# Nanobody interface review: a DUF6883 domain-containing protein

The target was a DUF6883 domain-containing protein from the Terrabacteria group.

Target sequence: MNAPARLEFPIAKAQYLFSSAAEAGVGGDKQKFWREVMGFESPEAIRDAIIAQISLELLQPVGQNDYGERYQAIILVTGRSGVSWQIRTGWIVLFGEDIARFVTAFPQRFGRQQ

Starting nanobody, numbered sequentially along the chain: EVQLVESGGGLVQPGGSLTLSCAASGSVSLIIAYAWYRQAPGKKRELVAGITKYGIYTYMDSVKGRFTISRDNAKNSVYLQMNSLRAEDTAVYYCAAAVLRGSIQTHYWGQGTLVTVSS

A model of the two together, with the target as the first chain:
């Protein structure tokens, strides 16, 4: 199949990021990273910040699942708070398609003590 | 469809300044973000600076404090003010716009403008 030619970011994915508590397994799991740490004020602002930093050539394949080819890209995102963070983004290209669909995004965890 | 035209590149001495301009035309109301990228010979294209329609800015570390991205919505234009230029800033600079139709993002690119920093 061809490499992806377009990116898709459904607003529902950004709404999830905007509304969710931090996932379990990260210190401060109840903290809303996107709203409180980064200071984003809407789901659209999160989507637009990610879209502004991502490009097709940054996508690296990370294997398949039952539905398609998975990709990731690590991007630098700056929030309205002025804080910049390395963000791991996950994408999928469903079998038979050429569109990379946004799946999720979360801050890089590297065992940092800051 | 969006068209982007860059201008303002040229030859400049180290420590000098340049302003790059990018004029957008076409379906400009669908643009959600502008960015400047650069590509030096033999290197991958890299993000230099970006701005969303909500006014959120991002800069690569090596240009923070030296480069400023800005936009003029009335002119559908985006600018990159480059100060304290260094030899490693030499590259072709590309304006990019992210357009969103429904949930589908498409990037549009300008043709590039060359910036050369040399003594």
């Amino acid at each position: 199949m061809n490499a992806p030619a377009r990116l898709e970011f459904p607003i529902a994915k950004a709404q999830y990021l905007f509304s969710s508590a931090a996932e379990a397994g990260v210190g401060g799991d109840k903290q809303k990273f996107w709203r409180e740490v980064m200071g984003f004020e809407s789901p659209e602002a999160i989507r637009d910040a990610i879209i502004a930093q991502i490009s097709l050539e940054l996508l690296q394949p990370v294997g398949q699942n039952d539905y398609g080819e998975r990709y990731q890209a690590i991007i630098l995102v700056t929030g309205r708070s002025g804080v910049s963070w390395q963000i791991r983004t996950g994408w999928i290209v469903l079998f038979g398609e050429d569109i990379a669909r946004f799946v999720t995004a979360f801050p890089q965890r590297f065992g940092r003590q800051q | 469809e969006v068209q982007l035209v860059e201008s303002g590149g040229g030859l400049v001495q180290p420590g000098g300044s340049l302003t790059l301009s990018c004029a957008a035309s076409g379906s400009v109301s669908l643009i959600i973000a502008y960015a400047w990228y650069r590509q030096a010979p033999g290197k991958k294209r890299e993000l230099v600076a970006g701005i969303t329609k909500y006014g959120i800015y991002t800069y690569m570390d090596s240009v923070k404090g030296r480069f400023t991205i800005s936009r003029d919505n009335a002119k559908n234009s985006v600018y990159l003010q480059m100060n304290s230029l260094r030899a490693e800033d030499t590259a072709v600079y590309y304006c990019a716009a992210a357009v969103l139709r429904g949930s589908i993002q498409t990037h549009y690119w300008g043709q590039g403008t060359l910036v050369t920093v040399s003594s």

All structures and all gains or losses in binding were computed, and none was checked by experiment.

## The CDRs against the target's helix and strands

The first design combined I32->V in CDR1 with K53->E in CDR2 and ranked far below the start. Binder I32 had rested against D48 and I51 on a target helix, while binder K53 had only grazed D48. The variant could not be placed reliably on the target. Valine may have left a gap, and glutamate may have repelled the aspartate, but neither swap was tested alone.

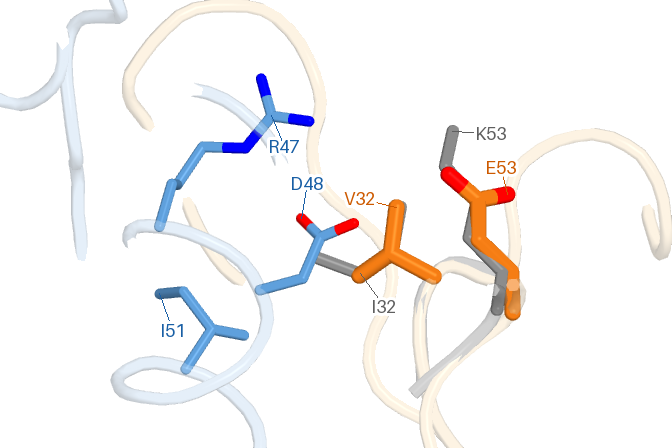
I32->V and K53->E are shown with the variant laid onto the earlier pose, with old side chains gray, new ones orange and target R47, D48 and I51 blue. In every panel, a dashed line is a polar contact in that particular model; the text goes by what most predictions agree on, which may be fewer bonds.

Swapping Q105->Y and T106->D in CDR3 was predicted to diminish binding. Binder Q105 had formed a backbone hydrogen bond with target L7 and lain against L7 and I51. Tyrosine kept these contacts, reached target F9 and hydrogen-bonded to R47 and D48. Binder position 106, previously without a steady partner, gained a salt bridge to target R6. These added contacts did not explain the lower rank.

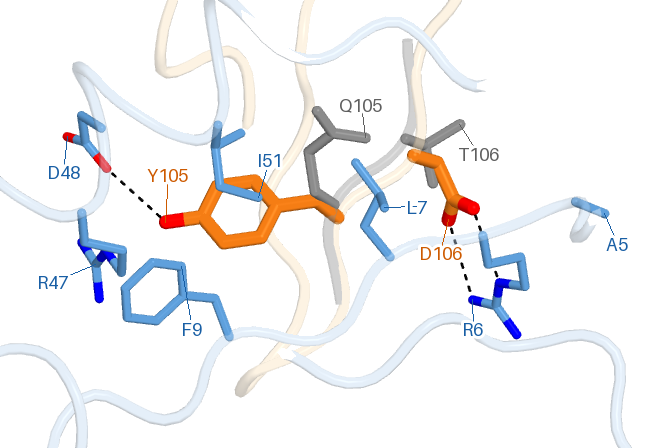
Q105->Y and T106->D appear with target R6, L7, F9, R47, D48 and I51.

I104->L, also in CDR3, ranked lower than the start. The isoleucine had lain across target strand residues R6 and E8, whereas leucine gave no dependable model of the complex. The two are alike in size and hydrophobicity, so the position of the branch may have mattered.

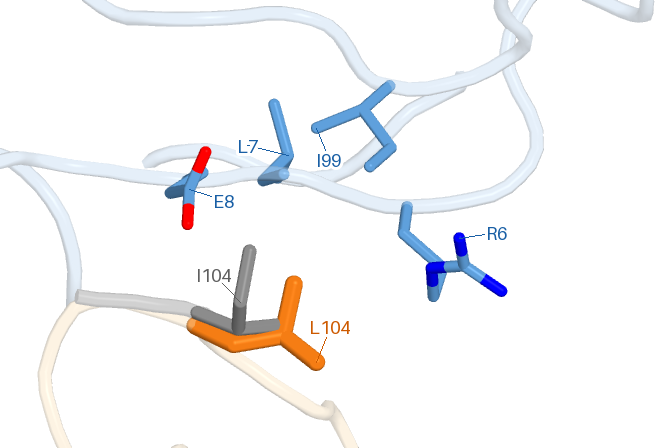
I104->L is shown beside target R6, L7, E8 and I99.

In CDR2, T58->L was expected to hurt binding badly. Threonine had sat against target L76 on another strand, and with leucine the nanobody's placement became uncertain. The site may have needed threonine's compact shape or its hydroxyl, despite the hydrophobic neighbour.

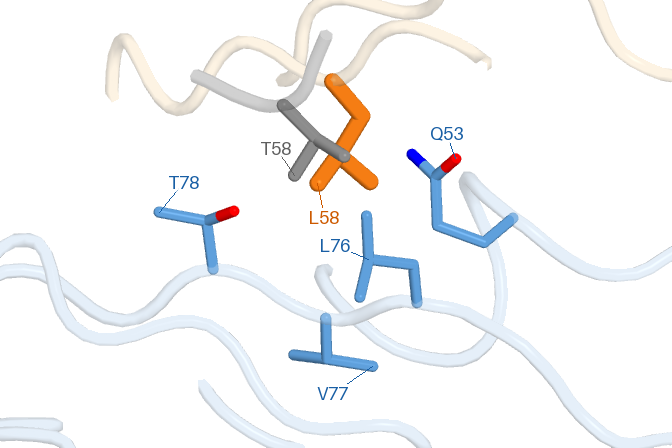
T58->L is shown with target Q53, L76, V77 and T78.

A design with G50->H and Y54->L, both in CDR2, ranked far lower than the start. Binder G50 had made no lasting contact, while Y54 had leaned on target D48 and made a backbone hydrogen bond to R80. No convincing complex emerged, leaving both crowding by histidine and loss of the aromatic ring as possible causes.

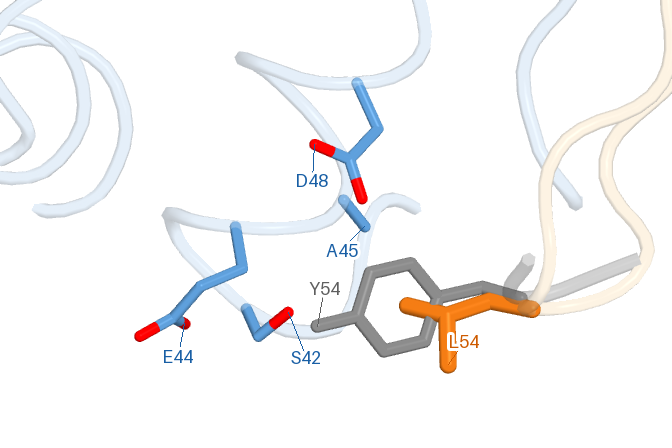
Y54->L is shown near target S42, E44, A45 and D48, with the variant laid onto the earlier pose.

Pairing Y54->F in CDR2 with I104->K in CDR3 was predicted to diminish binding sharply. The swaps removed a hydroxyl from the ring beside target D48 and introduced a positive charge where isoleucine had covered target R6 and E8. Repulsion from R6 was conceivable, but the variant had no trustworthy pose in which to check it.

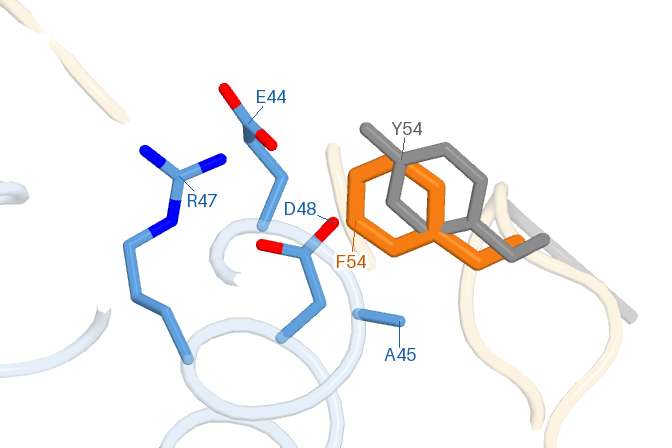
Y54->F appears near target E44, A45, R47 and D48, with the variant overlaid on the earlier pose.

With S103->L in CDR3, the design ranked far lower, and the start remained the best design so far. Serine had hydrogen-bonded to target E8 and paired its backbone with that of F9. The leucine variant found no clear binding position, perhaps because a bulky side chain without a hydroxyl fitted this polar spot poorly.

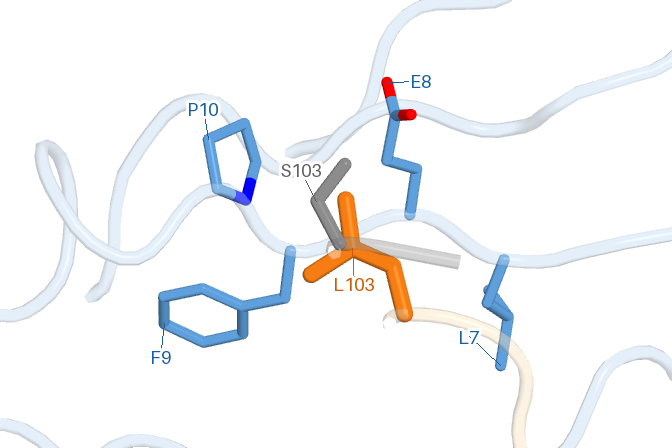
S103->L is shown with target L7, E8, F9 and P10.

The CDR3 swap Q105->I was predicted to boost binding. Isoleucine preserved glutamine's backbone hydrogen bond with target L7 and its packing against L7 and I51, and added contact with target E8 and F9. In the binder's framework, Y37 gained packing and a hydrogen bond with target S55, and R45 met target E57. A compact hydrophobic side chain plausibly suited the nonpolar patch between strand and helix. The larger tyrosine had been tried only alongside another swap, so it offered no clean comparison. Q105->I was carried forward.

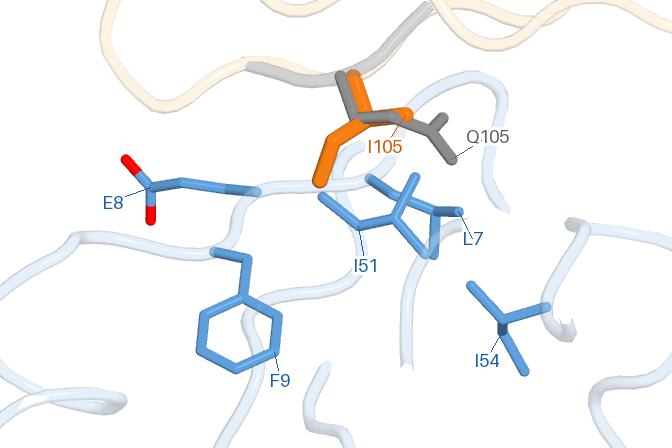
Q105->I is shown among target L7, E8, F9, I51 and I54.

## CDR1 and the CDR3 edge

On this background, Y34->N in CDR1 ranked lower than the best design so far. Neither residue touched the target steadily, so the effect was presumably indirect. Binder Y54 and I56 gained contacts with target A45 and F40, respectively, but binder Y37 lost its hold on target S55 and binder L100 left target R47. The design was set aside.

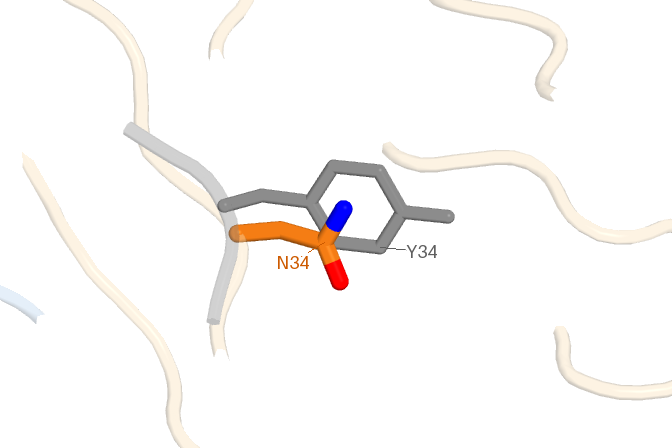
Y34->N is shown with no target residue close enough to be drawn.

Together, the CDR3 swaps L100->Q and I104->V were expected to hurt greatly. Binder L100 had lain against target R47, and binder I104 against target E8; the variant's contacts could not be assigned with confidence. Charged side chains have hydrocarbon stems that nonpolar residues can cover, and either swap might have reduced that cover.

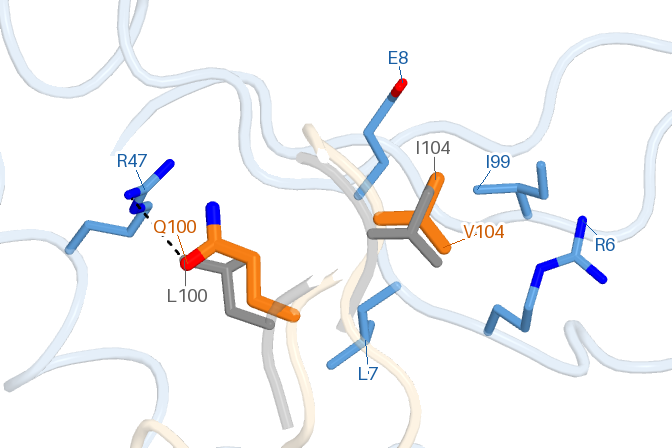
L100->Q and I104->V appear with target R6, L7, E8, R47 and I99.

## CDR2 and the neighbouring loops

T58->I in CDR2 ranked far lower. In the best design so far, threonine touched target Q53 and L76 and hydrogen-bonded to both the backbone and side chain of target T78. Isoleucine retained only the Q53 contact. Target S55 also lost its hydrogen bond to binder Y37 and its contact with binder H107. Since isoleucine branches at the same carbon as threonine, the missing hydroxyl or the added bulk was the likely cause, consistent with the leucine result.

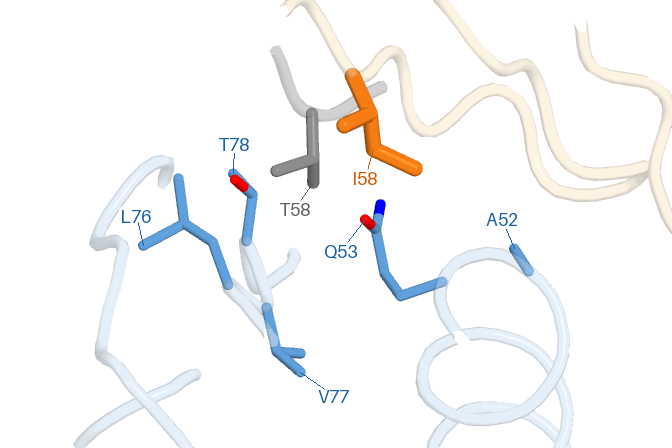
T58->I is shown with target A52, Q53, L76, V77 and T78.

I32->W in CDR1 with I104->F in CDR3 was predicted to diminish binding severely. Binder I32 had fitted against target D48 and I51, and binder I104 against target E8. With both aromatic rings present, no reliable arrangement was found. Either ring may have been too large, although the pair could not reveal which.

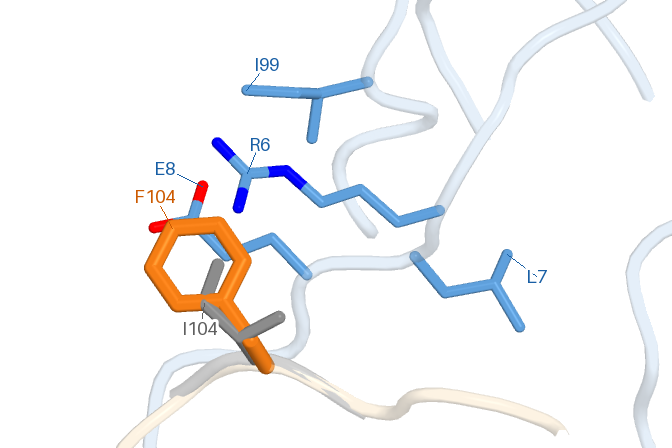
I104->F is shown beside target R6, L7, E8 and I99.

The design carrying G50->R and I56->M in CDR2 ranked lower. Glycine had just brushed target A52 and Q53, and arginine made firmer contact with A52. Methionine rested on target T78, as isoleucine had. Elsewhere, binder T52 reached target A52 and binder Y54 hydrogen-bonded to target D48, but binder I32 and Y37 lost contact with target D48 and S55, respectively. Making room for a longer side chain may have shifted the nanobody.

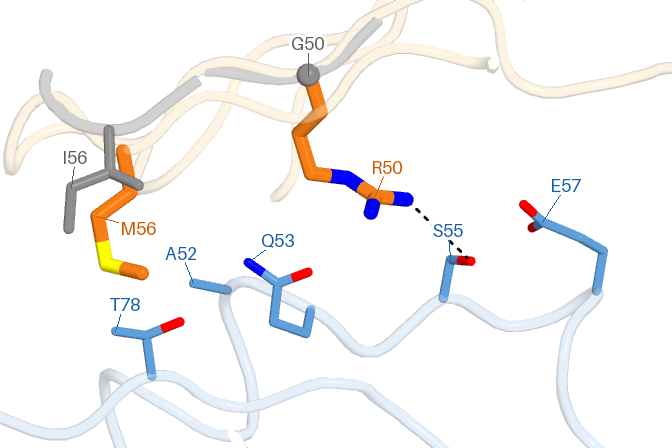
G50->R and I56->M appear with target A52, Q53, S55, E57 and T78, with the old binder laid onto the new pose.

T58->Y was expected to hurt binding. Tyrosine still met target Q53 but lacked threonine's contact with target L76 and its hydrogen bonds to T78. Binder R45 and H107 also parted from target E57 and S55. The predicted loss was smaller than with leucine or isoleucine, but a hydroxyl at the end of a ring apparently could not replace one near the backbone.

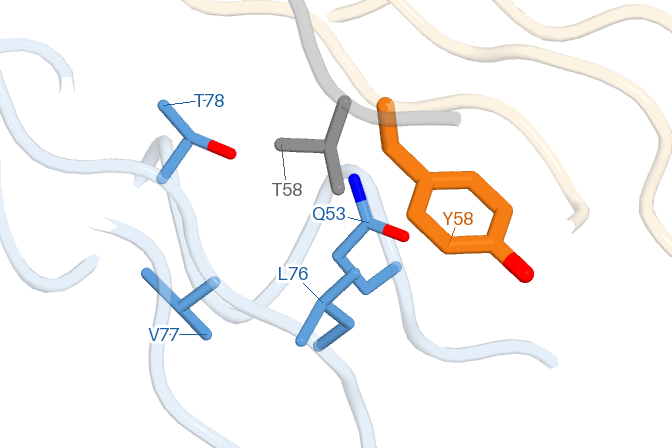
T58->Y is shown with target Q53, L76, V77 and T78.

Swapping I51->M in the binder's CDR2 gave a lower-ranking design. Isoleucine had only skimmed target A52, and methionine had no steady partner. Binder L100 gained contact with target I51, while binder Y37 and R45 lost theirs with target S55 and E57. The isoleucine may have served mainly to support the shape of CDR2.

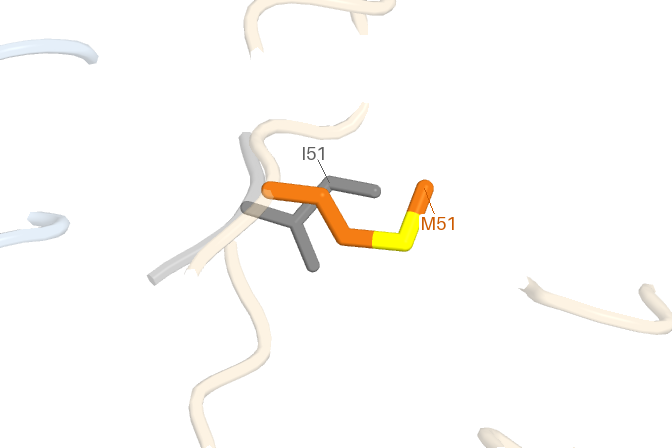
Binder I51->M is shown with no target residue near enough to draw.

G102->Y in CDR3 was predicted to diminish binding greatly. Both residues made only glancing contact with target R47, although binder H107 lost its contact with target S55. That hardly accounted for so large a drop. Glycine permits backbone angles that other residues resist, and the loop may have needed them just before S103.

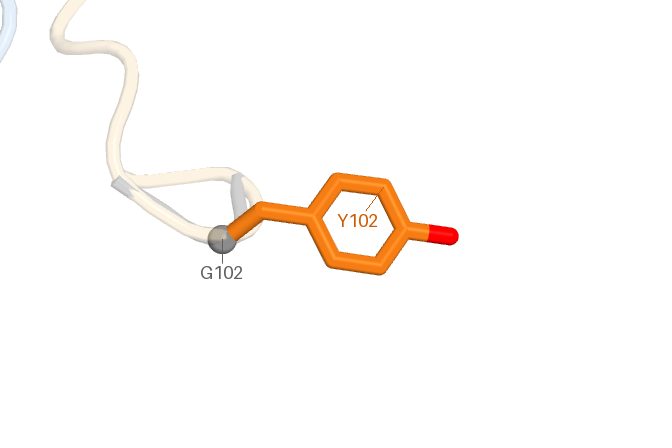
G102->Y is shown without target residues, none being close enough.

Y57->A in CDR2 ranked far higher than the best design so far. Tyrosine and alanine each only brushed target T78, and no contacts were gained or lost elsewhere, so the contacts left the gain unexplained. Removing the ring might have eased strain between binder I56 and T58. The swap was kept alongside Q105->I.

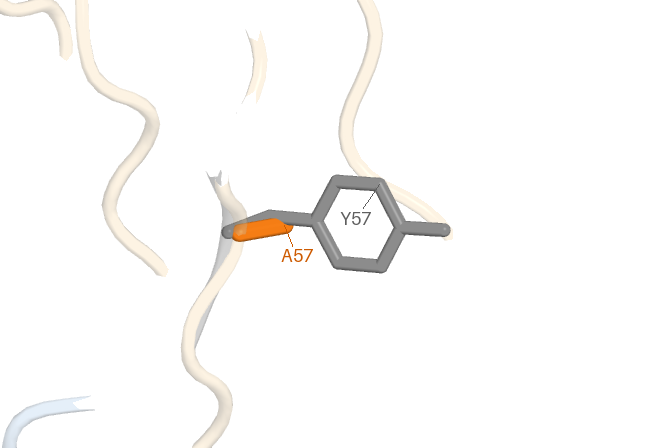
Y57->A is shown with no target residue in drawing range.

## The target surface from A52 to L56

In CDR1, A33->Y was expected to hurt binding substantially. Alanine had sat against target A52, and tyrosine kept that contact while adding a hydrogen bond to its backbone. However, binder I56 lost target T78 and R80, and binder T58 lost target Q53. The ring probably wedged CDR2 away from its partners, and the swap was dropped.

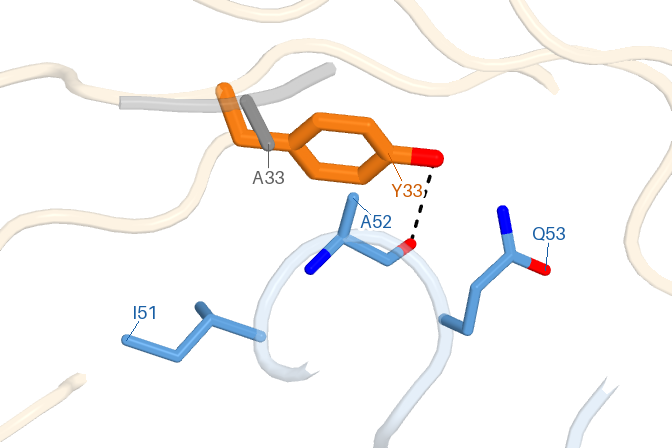
A33->Y is shown against target I51, A52 and Q53.

Combining Y34->N in CDR1 with H107->E in CDR3 was predicted to boost binding. Histidine had touched target S55 and hydrogen-bonded to the backbone of target I54. Glutamate lay against target S55 and L56 and bonded to the L56 backbone instead, plausibly because a carboxylate suits the exposed amides at the start of a helix. Binder N34 just grazed target A52, where tyrosine had made no steady contact.

Elsewhere, binder T52 and Y54 gained packing against target D48 as binder K53 lost its salt bridge there, and target E8 exchanged contact with binder I105 for a hydrogen bond with binder S103. Y34->N alone had ranked lower, which pointed toward H107->E, but that design lacked Y57->A, so the credit remained uncertain. Both swaps were kept.

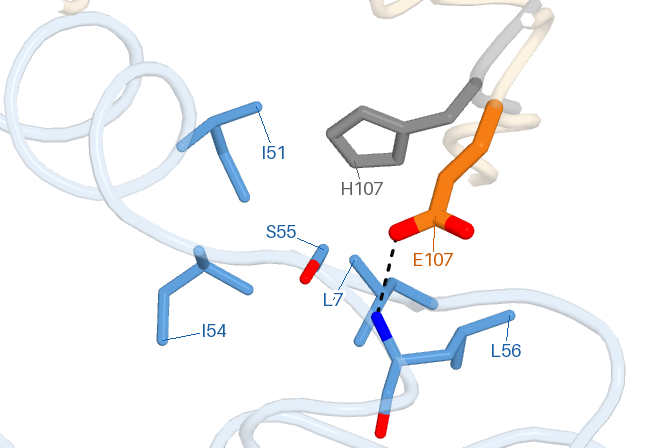
H107->E is shown with target L7, I51, I54, S55 and L56.

## The interface as a whole

The best design overall carried Y34->N, Y57->A, Q105->I and H107->E. It ranked far higher than the start, and its interface was predicted with confidence.

Final sequence: EVQLVESGGGLVQPGGSLTLSCAASGSVSLIIANAWYRQAPGKKRELVAGITKYGIATYMDSVKGRFTISRDNAKNSVYLQMNSLRAEDTAVYYCAAAVLRGSIITEYWGQGTLVTVSS

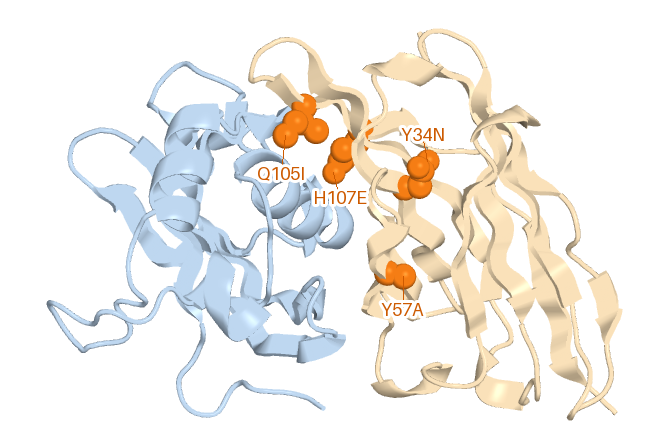
The final complex is shown with the target pale blue, the binder pale orange and the side chains that differ from the start as orange spheres.

Along the target's R6 to F9 segment, the predictions favored a CDR3 held by backbone hydrogen bonds, with a small polar serine at binder position 103, isoleucines at 104 and 105, and glycine at 102. Against the target helix around D48 to A52, they favored keeping the binder's aliphatic I32, small A33 and aromatic Y54, supported by T52 and framework L47.

At target L76 and T78, they favored the short hydrogen-bonding side chain of binder T58, with I56 for packing and alanine over tyrosine at 57. At target S55 to E57, the preferred design used binder E107 to accept a backbone hydrogen bond, framework Y37 and W109 to cover target S55, and framework R45 for a salt bridge to target E57.

The predictions disfavored bulky replacements at binder positions 33, 58, 102 and 103, methionine at 51, and every design that altered I104. Changes at 32, 50 and 54 also ranked lower, though only ever in pairs. New contacts alone were a poor guide, and several lower-ranking designs gained one while losing their hold on target S55 or T78.